# Tuning an antibody Fv against a DUF3303 protein

The target is a DUF3303 domain-containing protein from an unclassified Synechococcus.

Target sequence: MRFAIKWTWPADADAAYCKAHQEVLVGYIKNGCPSDKSDGFEVLERIHFPLKGGIQFVEAINAAKVYKYLDPWFRKWAVNVEVLTALSDEELVSYEESISP

Starting Fv, numbered sequentially along each chain: VH: EVQLQQPGPVLVKPGASVRMSCKASGYTFTKYSINWVKQSHGKSLEWIGIIITEVGWTKYNQKFKGKATLTVDTSSSTAYMELNSLTSEDSAVYYCTRAGMDIDDPDRKEYWGQGTSVTVSS VL: DVVLTQTPLSLPVNIGDQASISCKSTKSLVQNDGYSLVDWYLQKPGQSPQLLIYLDEFRASGVPDRFSGSGSGTDFTLKISRVEAEDLGVYYCFQALEGRTFGSGTKLEIK

The predicted pose of the binder on its target:
Amino acid sequence: MRFAIKWTWPADADAAYCKAHQEVLVGYIKNGCPSDKSDGFEVLERIHFPLKGGIQFVEAINAAKVYKYLDPWFRKWAVNVEVLTALSDEELVSYEESISP
Amino acid sequence: EVQLQQPGPVLVKPGASVRMSCKASGYTFTKYSINWVKQSHGKSLEWIGIIITEVGWTKYNQKFKGKATLTVDTSSSTAYMELNSLTSEDSAVYYCTRAGMDIDDPDRKEYWGQGTSVTVSS
Amino acid sequence: DVVLTQTPLSLPVNIGDQASISCKSTKSLVQNDGYSLVDWYLQKPGQSPQLLIYLDEFRASGVPDRFSGSGSGTDFTLKISRVEAEDLGVYYCFQALEGRTFGSGTKLEIK
Repeated sequence: MRFAIKWTWPADADAAYCKAHQEVLVGYIKNGCPSDKSDGFEVLERIHFPLKGGIQFVEAINAAKVYKYLDPWFRKWAVNVEVLTALSDEELVSYEESISP
Repeated sequence: EVQLQQPGPVLVKPGASVRMSCKASGYTFTKYSINWVKQSHGKSLEWIGIIITEVGWTKYNQKFKGKATLTVDTSSSTAYMELNSLTSEDSAVYYCTRAGMDIDDPDRKEYWGQGTSVTVSS
Repeated sequence: DVVLTQTPLSLPVNIGDQASISCKSTKSLVQNDGYSLVDWYLQKPGQSPQLLIYLDEFRASGVPDRFSGSGSGTDFTLKISRVEAEDLGVYYCFQALEGRTFGSGTKLEIK
């Protein structure tokens, strides 16, 4: 299943928070994104919005794997996150036909 | 060995303030956040707030805004919580806790202090 | 605010029994009602809480496989396949997606 993950910093994030979070994220990337691929989970693409947040597209066997990937960020950084099921055009048509009598 | 050391029981008067410590050892203090949790006698647990130890940024449960103040001293690897304007409803055990490893650690471990019992005498 | 209500409040069991503890939230904790995002804690008598299950189904390090979690939408369950004496204490569910809240607690005790 494909998911989109949209995230932003907390509304009351200050300059020290933002700098520290960015340093961790840069370090994670320079270390080869060690959690981007695991059993039943893979980050397909990540795009950063400087000073705001980012968006990621992931492939996972279920939402549990998506939230396991996100969990360290929730527990430490309190980032705002929205997880959306992402359908291709073909998948959207199949979904709509499955819920129509 | 990761440890969070909290002081023993304290008895305080209504209207006073209390400040309790959480001294961390066995890991890099600034790499992890500290959460604080209240447990009233024989009752459930309540999350109070979180502090990002590296920068002192805090987020509070709305119920505890204005009641609790979280701070850190990174030079001593110690987190603090201050409770003001104490009433009998503040009598509880207060825990500090550290969540698991960073985002590249597949296993989750949490470490909890032993708790500080606060009794507000009527 | 998300409220987590646990049932039963007390669960008397014999050693070797299966135990099941329920946690219900006032709001869906997952998108599309297909996945539960609940942690489970055990507080043994005289001890601090300890993490058992995180994100509904993942066992924390060192937790025996007789513990399992499941759920969907607003309904979450912790199961113990064969209760042992070391499993006695109070169980709490917890969520961190919308605020941070603990459940009301369920005491597992010997009959």

All structures and binding effects here come from computed models of the complex, not from measurements.

## Heavy G100D

Next to the starting design, the heavy G100D mutant is predicted to bind better. The CDR-H3 glycine has no stable partner, whereas aspartate rests against target K76, plausibly helped by their opposite charges. Heavy S33 loses its packing with that lysine, while light R100 gains a hydrogen bond to the backbone of target R75. This mutant becomes the current lead.

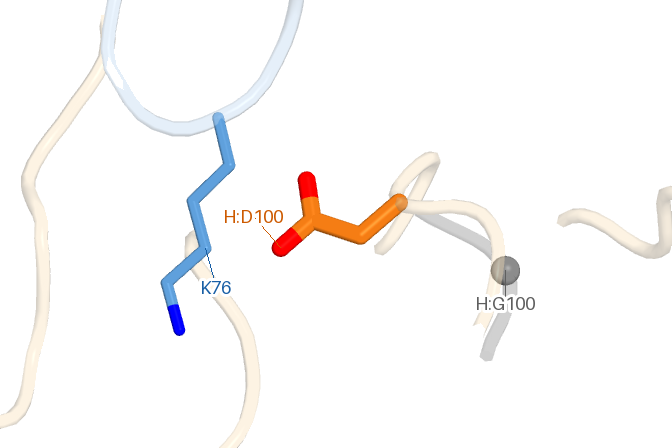
Heavy G100D beside target K76, with the old side chain gray, the new one orange and the target blue. These views use one predicted model apiece and draw its polar contacts as dashes; the discussion ignores those that don't recur across predictions.

## Heavy I103P + light Y35Q

In silico, this pair should leave affinity about the same. In CDR-H3, proline keeps the backbone hydrogen bond to target S35 and the contact with W73, trading target Y28 for P72. In CDR-L1, glutamine only grazes target A63, where tyrosine rested. New light-chain contacts with target A64, K65 and K68 may compensate. Neither replacement is kept.

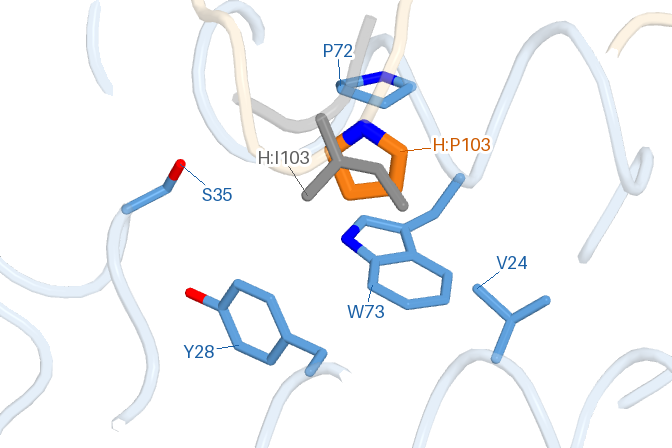
Heavy I103P among target V24, Y28, S35, P72 and W73.

## Light D39G + light E57Q

Given these replacements, the mutant is expected to fall far short of the current lead in binding. Glycine removes the CDR-L1 salt bridge to target R75, and the CDR-L2 glutamine loses glutamate's contact with target A64. Heavy E110 now pairs with the arginine, apparently without making up the loss. This mutant alone cannot apportion the blame.

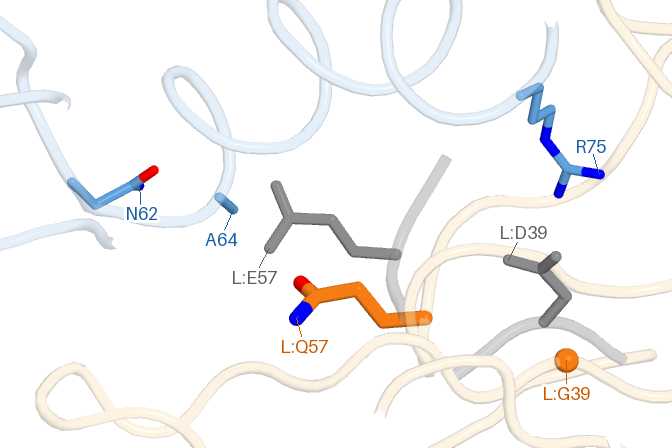
Light D39G + light E57Q with target N62, A64 and R75.

## Heavy I52V

The heavy I52V mutant loses predicted affinity. Isoleucine in CDR-H2 lies against target Y17, K76 and W77. The shorter valine retains the aromatic partners but misses the lysine, as heavy I50 and D100 now do too. Isoleucine's extra carbon probably helps fill this site.

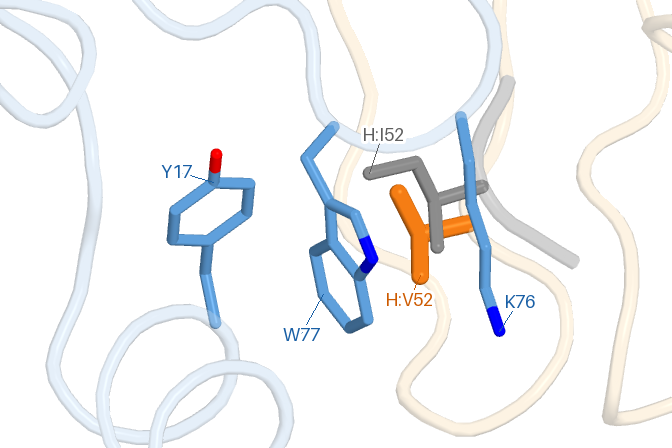
Heavy I52V with target Y17, K76 and W77.

## Heavy I52W + heavy M101Y

This mutant's modelled engagement with the target fades sharply. Tryptophan hydrogen-bonds to the backbone of target K76 and reaches A78 but leaves Y17, while heavy I50 and W57 lose contacts. In CDR-H3, tyrosine keeps methionine's contacts with target D71 and P72 and adds a hydrogen bond to D71. Crowding in CDR-H2 may outweigh the new bonds, though neither replacement is tested alone.

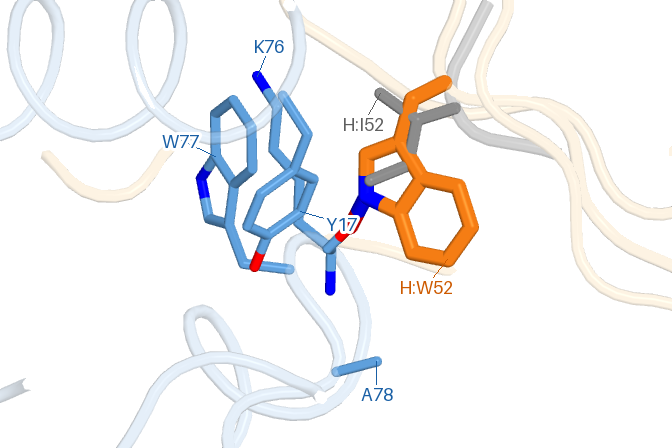
Heavy I52W with target Y17, K76, W77 and A78.

## Heavy D102F

Owing to heavy D102F, the complex is predicted to weaken greatly. Both side chains at this CDR-H3 position merely brush target P72, so direct contacts do not explain the drop. Heavy D100 loses its hold on target K76, suggesting an indirect effect on the loop.

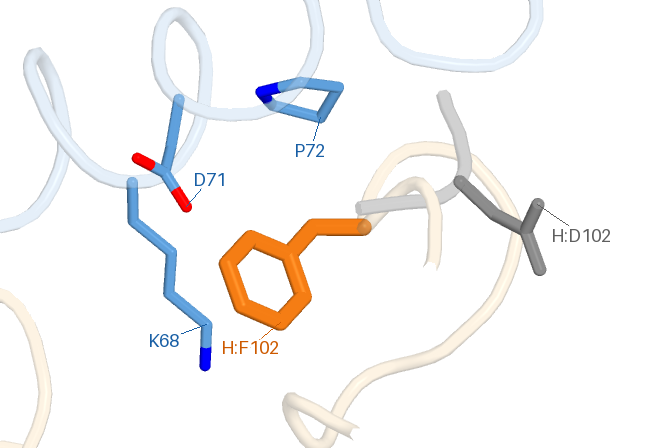
Heavy D102F near target K68, D71 and P72, with the old binder laid onto the new pose.

## Heavy Y32G

Compared with the current lead, the heavy Y32G mutant is predicted to bind worse. This CDR-H1 position hardly meets target K76 either way. However, heavy D100 slips off that lysine, and light R100 loses its hydrogen bond to target R75, while new contacts form elsewhere. The ring may support the surrounding loops.

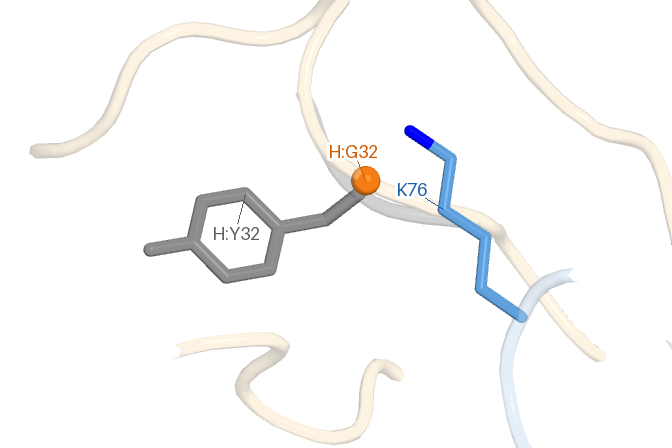
Heavy Y32G near target K76.

## Heavy S33T + light N32Y

In silico, these replacements should lower affinity. Threonine in CDR-H1 meets target K76 more fully than serine does, but heavy I50 loses that contact. In CDR-L1, tyrosine lies along target strand residues L84 and T85, giving up asparagine's hydrogen bond to T85. Either trade could be responsible.

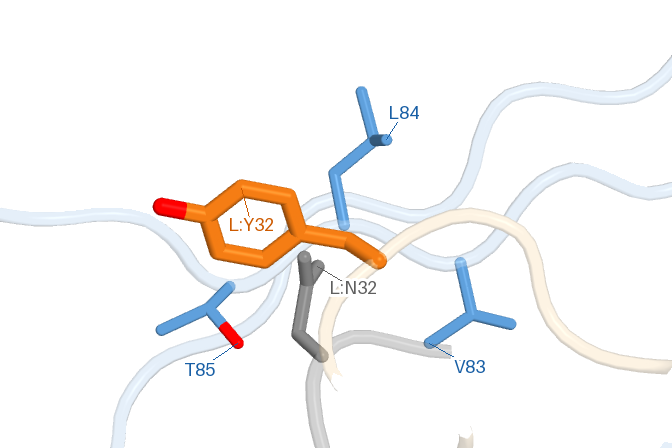
Light N32Y beside target V83, L84 and T85.

## Heavy D100E

Given heavy D100E, binding is expected to fall short of the current lead's. Glutamate keeps the charge, yet leaves target K76 and only skims P72 and R75. Side-chain length appears to matter here, so aspartate stays.

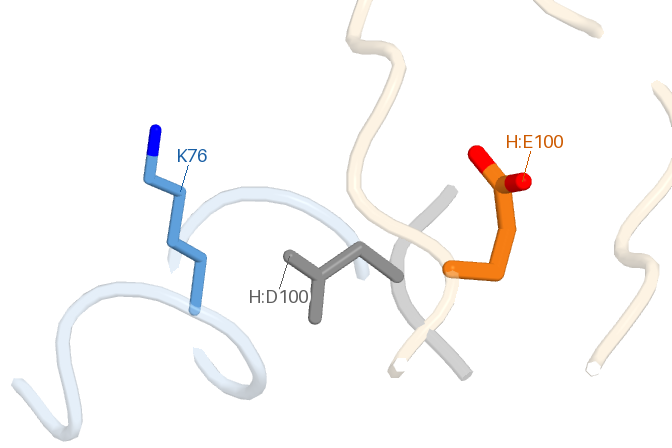
Heavy D100E with target K76.

## Light D39S

The light D39S mutant suffers a large loss of predicted affinity. Neutral serine scarcely reaches target R75 and cannot form a salt bridge. Heavy I103 also loses its contacts with target Y28 and S35. This single replacement shows the aspartate's importance, most likely as a charge partner.

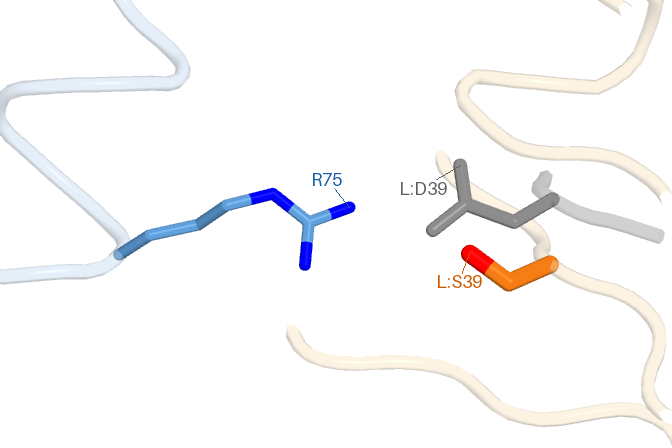
Light D39S with target R75.

## Heavy D104Y + light V30F

This mutant's modelled engagement with the target intensifies. The CDR-H3 aspartate only brushes target P34, whereas tyrosine rests on Y28 and P34 and hydrogen-bonds to N31. In CDR-L1, phenylalanine reaches target Y67, where valine had no lasting contact. Both rings plausibly cover unused surface, though their contributions cannot be separated. Both join the current lead.

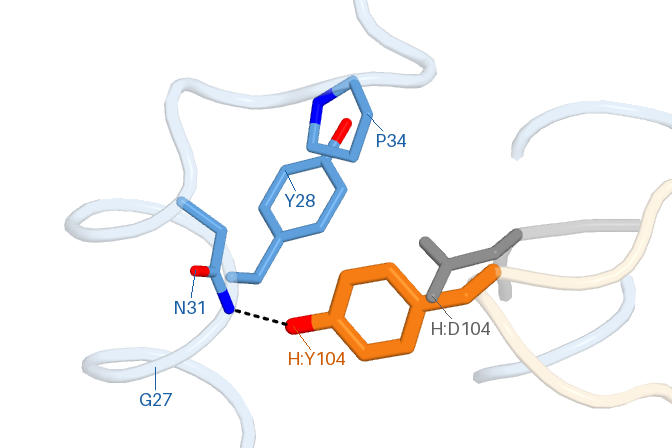
Heavy D104Y among target G27, Y28, N31 and P34.

## Heavy P106L

Owing to heavy P106L, the predicted complex strengthens. The CDR-H3 proline makes no consistent contact, but leucine settles against target loop residue S35 and helical Y69 and P72. Heavy Y104 also gains a backbone hydrogen bond to target S35. Greater hydrophobic reach and a freer backbone may both help. The replacement is carried forward.

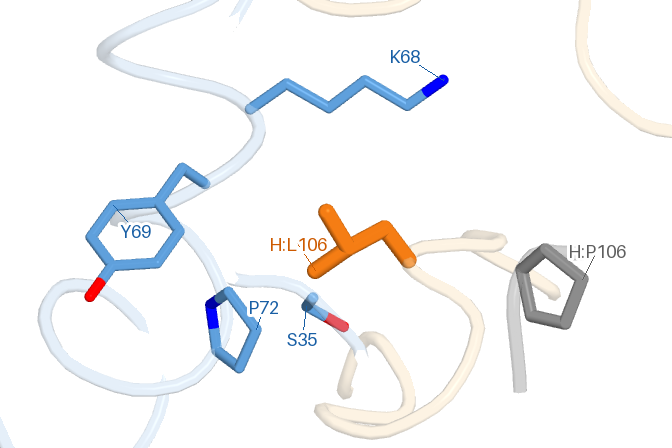
Heavy P106L among target S35, K68, Y69 and P72.

## Heavy M101R

Next to the current lead, the heavy M101R mutant is predicted to bind about equally well. Methionine lies against target K68, D71 and P72. Arginine still meets P72, forms a salt bridge with D71 and hydrogen-bonds to the K68 backbone. Contacts lost by heavy Y104 and L106 may cancel these gains, and methionine stays.

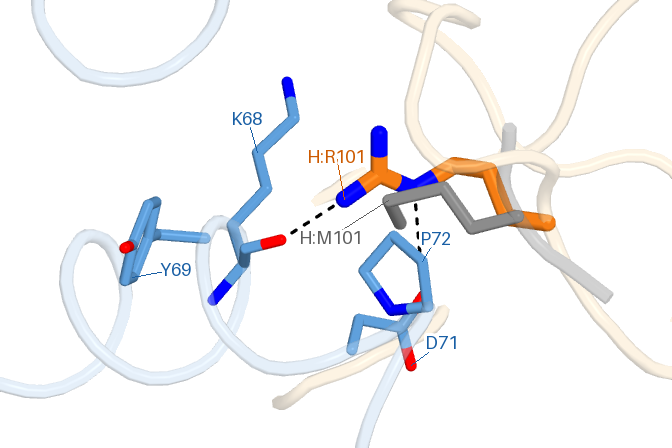
Heavy M101R with target K68, Y69, D71 and P72.

## Heavy M101R + light N32D

In silico, this combination should not appreciably alter affinity. Arginine repeats its polar contacts, again with losses at heavy Y104 and L106. The CDR-L1 aspartate gives up asparagine's now faint contacts with target Y67, V81 and V83, apparently at little cost. The current lead is unchanged.

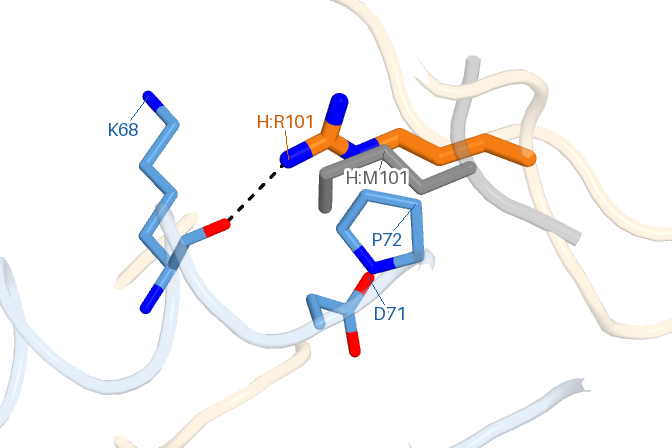
Heavy M101R with target K68, D71 and P72.

## Heavy A99L + heavy R108Y

Given these CDR-H3 replacements, the mutant is expected to trail the current lead in binding. Leucine, like alanine, only grazes target R75. Tyrosine removes the binder arginine's positive charge from beside target R75, but also forfeits its salt bridge to target D71, which may matter more.

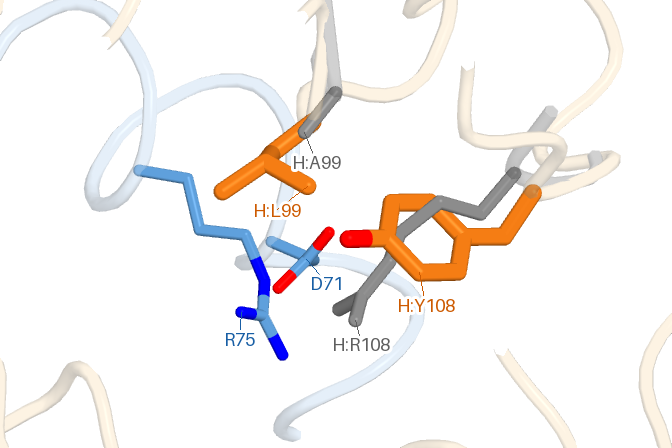
Heavy A99L + heavy R108Y near target D71 and R75.

## Heavy R108Y

The heavy R108Y mutant loses predicted affinity. The salt bridge to target D71 disappears again, and tyrosine makes only glancing contact with target R75. This replacement alone is enough to do harm, suggesting that the bridge outweighs the nearby repulsion.

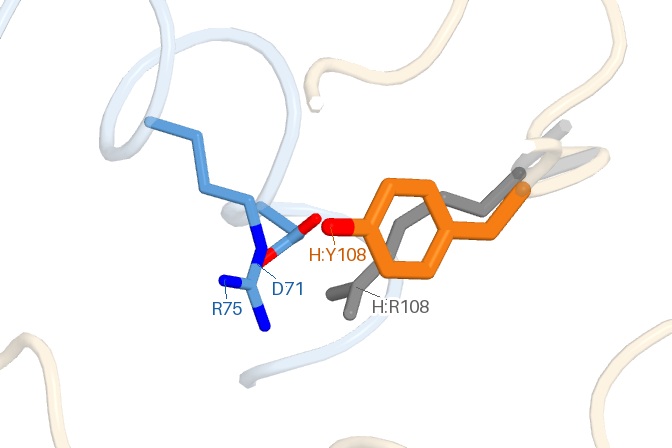
Heavy R108Y near target D71 and R75.

## Heavy A99L

The heavy A99L mutant's modelled engagement remains about steady. Neither side chain does more than brush target R75, which points to heavy R108Y as the source of the pair's loss. Alanine is retained.

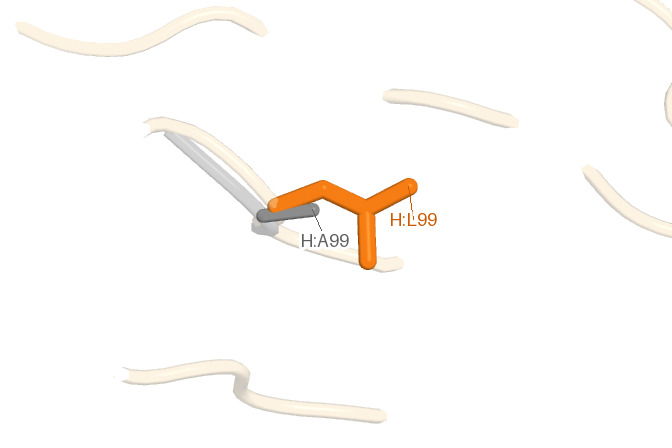
Heavy A99L, with no target residue close enough to be drawn.

## The final design

The best design carries heavy G100D + heavy D104Y + heavy P106L + light V30F. It is predicted to bind far better than the start, with a confidently modelled interface.

Final sequence: VH: EVQLQQPGPVLVKPGASVRMSCKASGYTFTKYSINWVKQSHGKSLEWIGIIITEVGWTKYNQKFKGKATLTVDTSSSTAYMELNSLTSEDSAVYYCTRADMDIYDLDRKEYWGQGTSVTVSS VL: DVVLTQTPLSLPVNIGDQASISCKSTKSLFQNDGYSLVDWYLQKPGQSPQLLIYLDEFRASGVPDRFSGSGSGTDFTLKISRVEAEDLGVYYCFQALEGRTFGSGTKLEIK

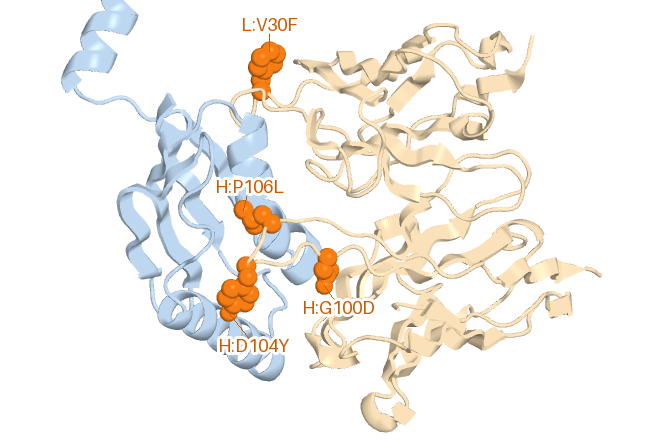
The whole final complex, with the target pale blue, the binder pale orange and side chains that differ from the start as orange spheres.

## What this target wants from a binder

The predictions favor well-placed partners for the target's charged helical residues: light D39 for target R75, heavy R108 for target D71, and the short acid heavy D100 for target K76.

Around these, they favor hydrophobic side chains of fitting size. Heavy I52 sits against target Y17, K76 and W77, and heavy L106 against target S35, Y69 and P72. Aromatic heavy Y104 and light F30 are favored as a pair, with the tyrosine covering target Y28, N31 and P34.

The models argue against removing the salt bridges, lengthening heavy D100 or shrinking heavy I52. They also disfavor the bulkier pairs heavy I52W + heavy M101Y and heavy S33T + light N32Y. Heavy Y32 and D102 are best retained despite their minimal target contact. Finally, as heavy M101R suggests, a new polar bond may bring no predicted gain when neighboring contacts are lost.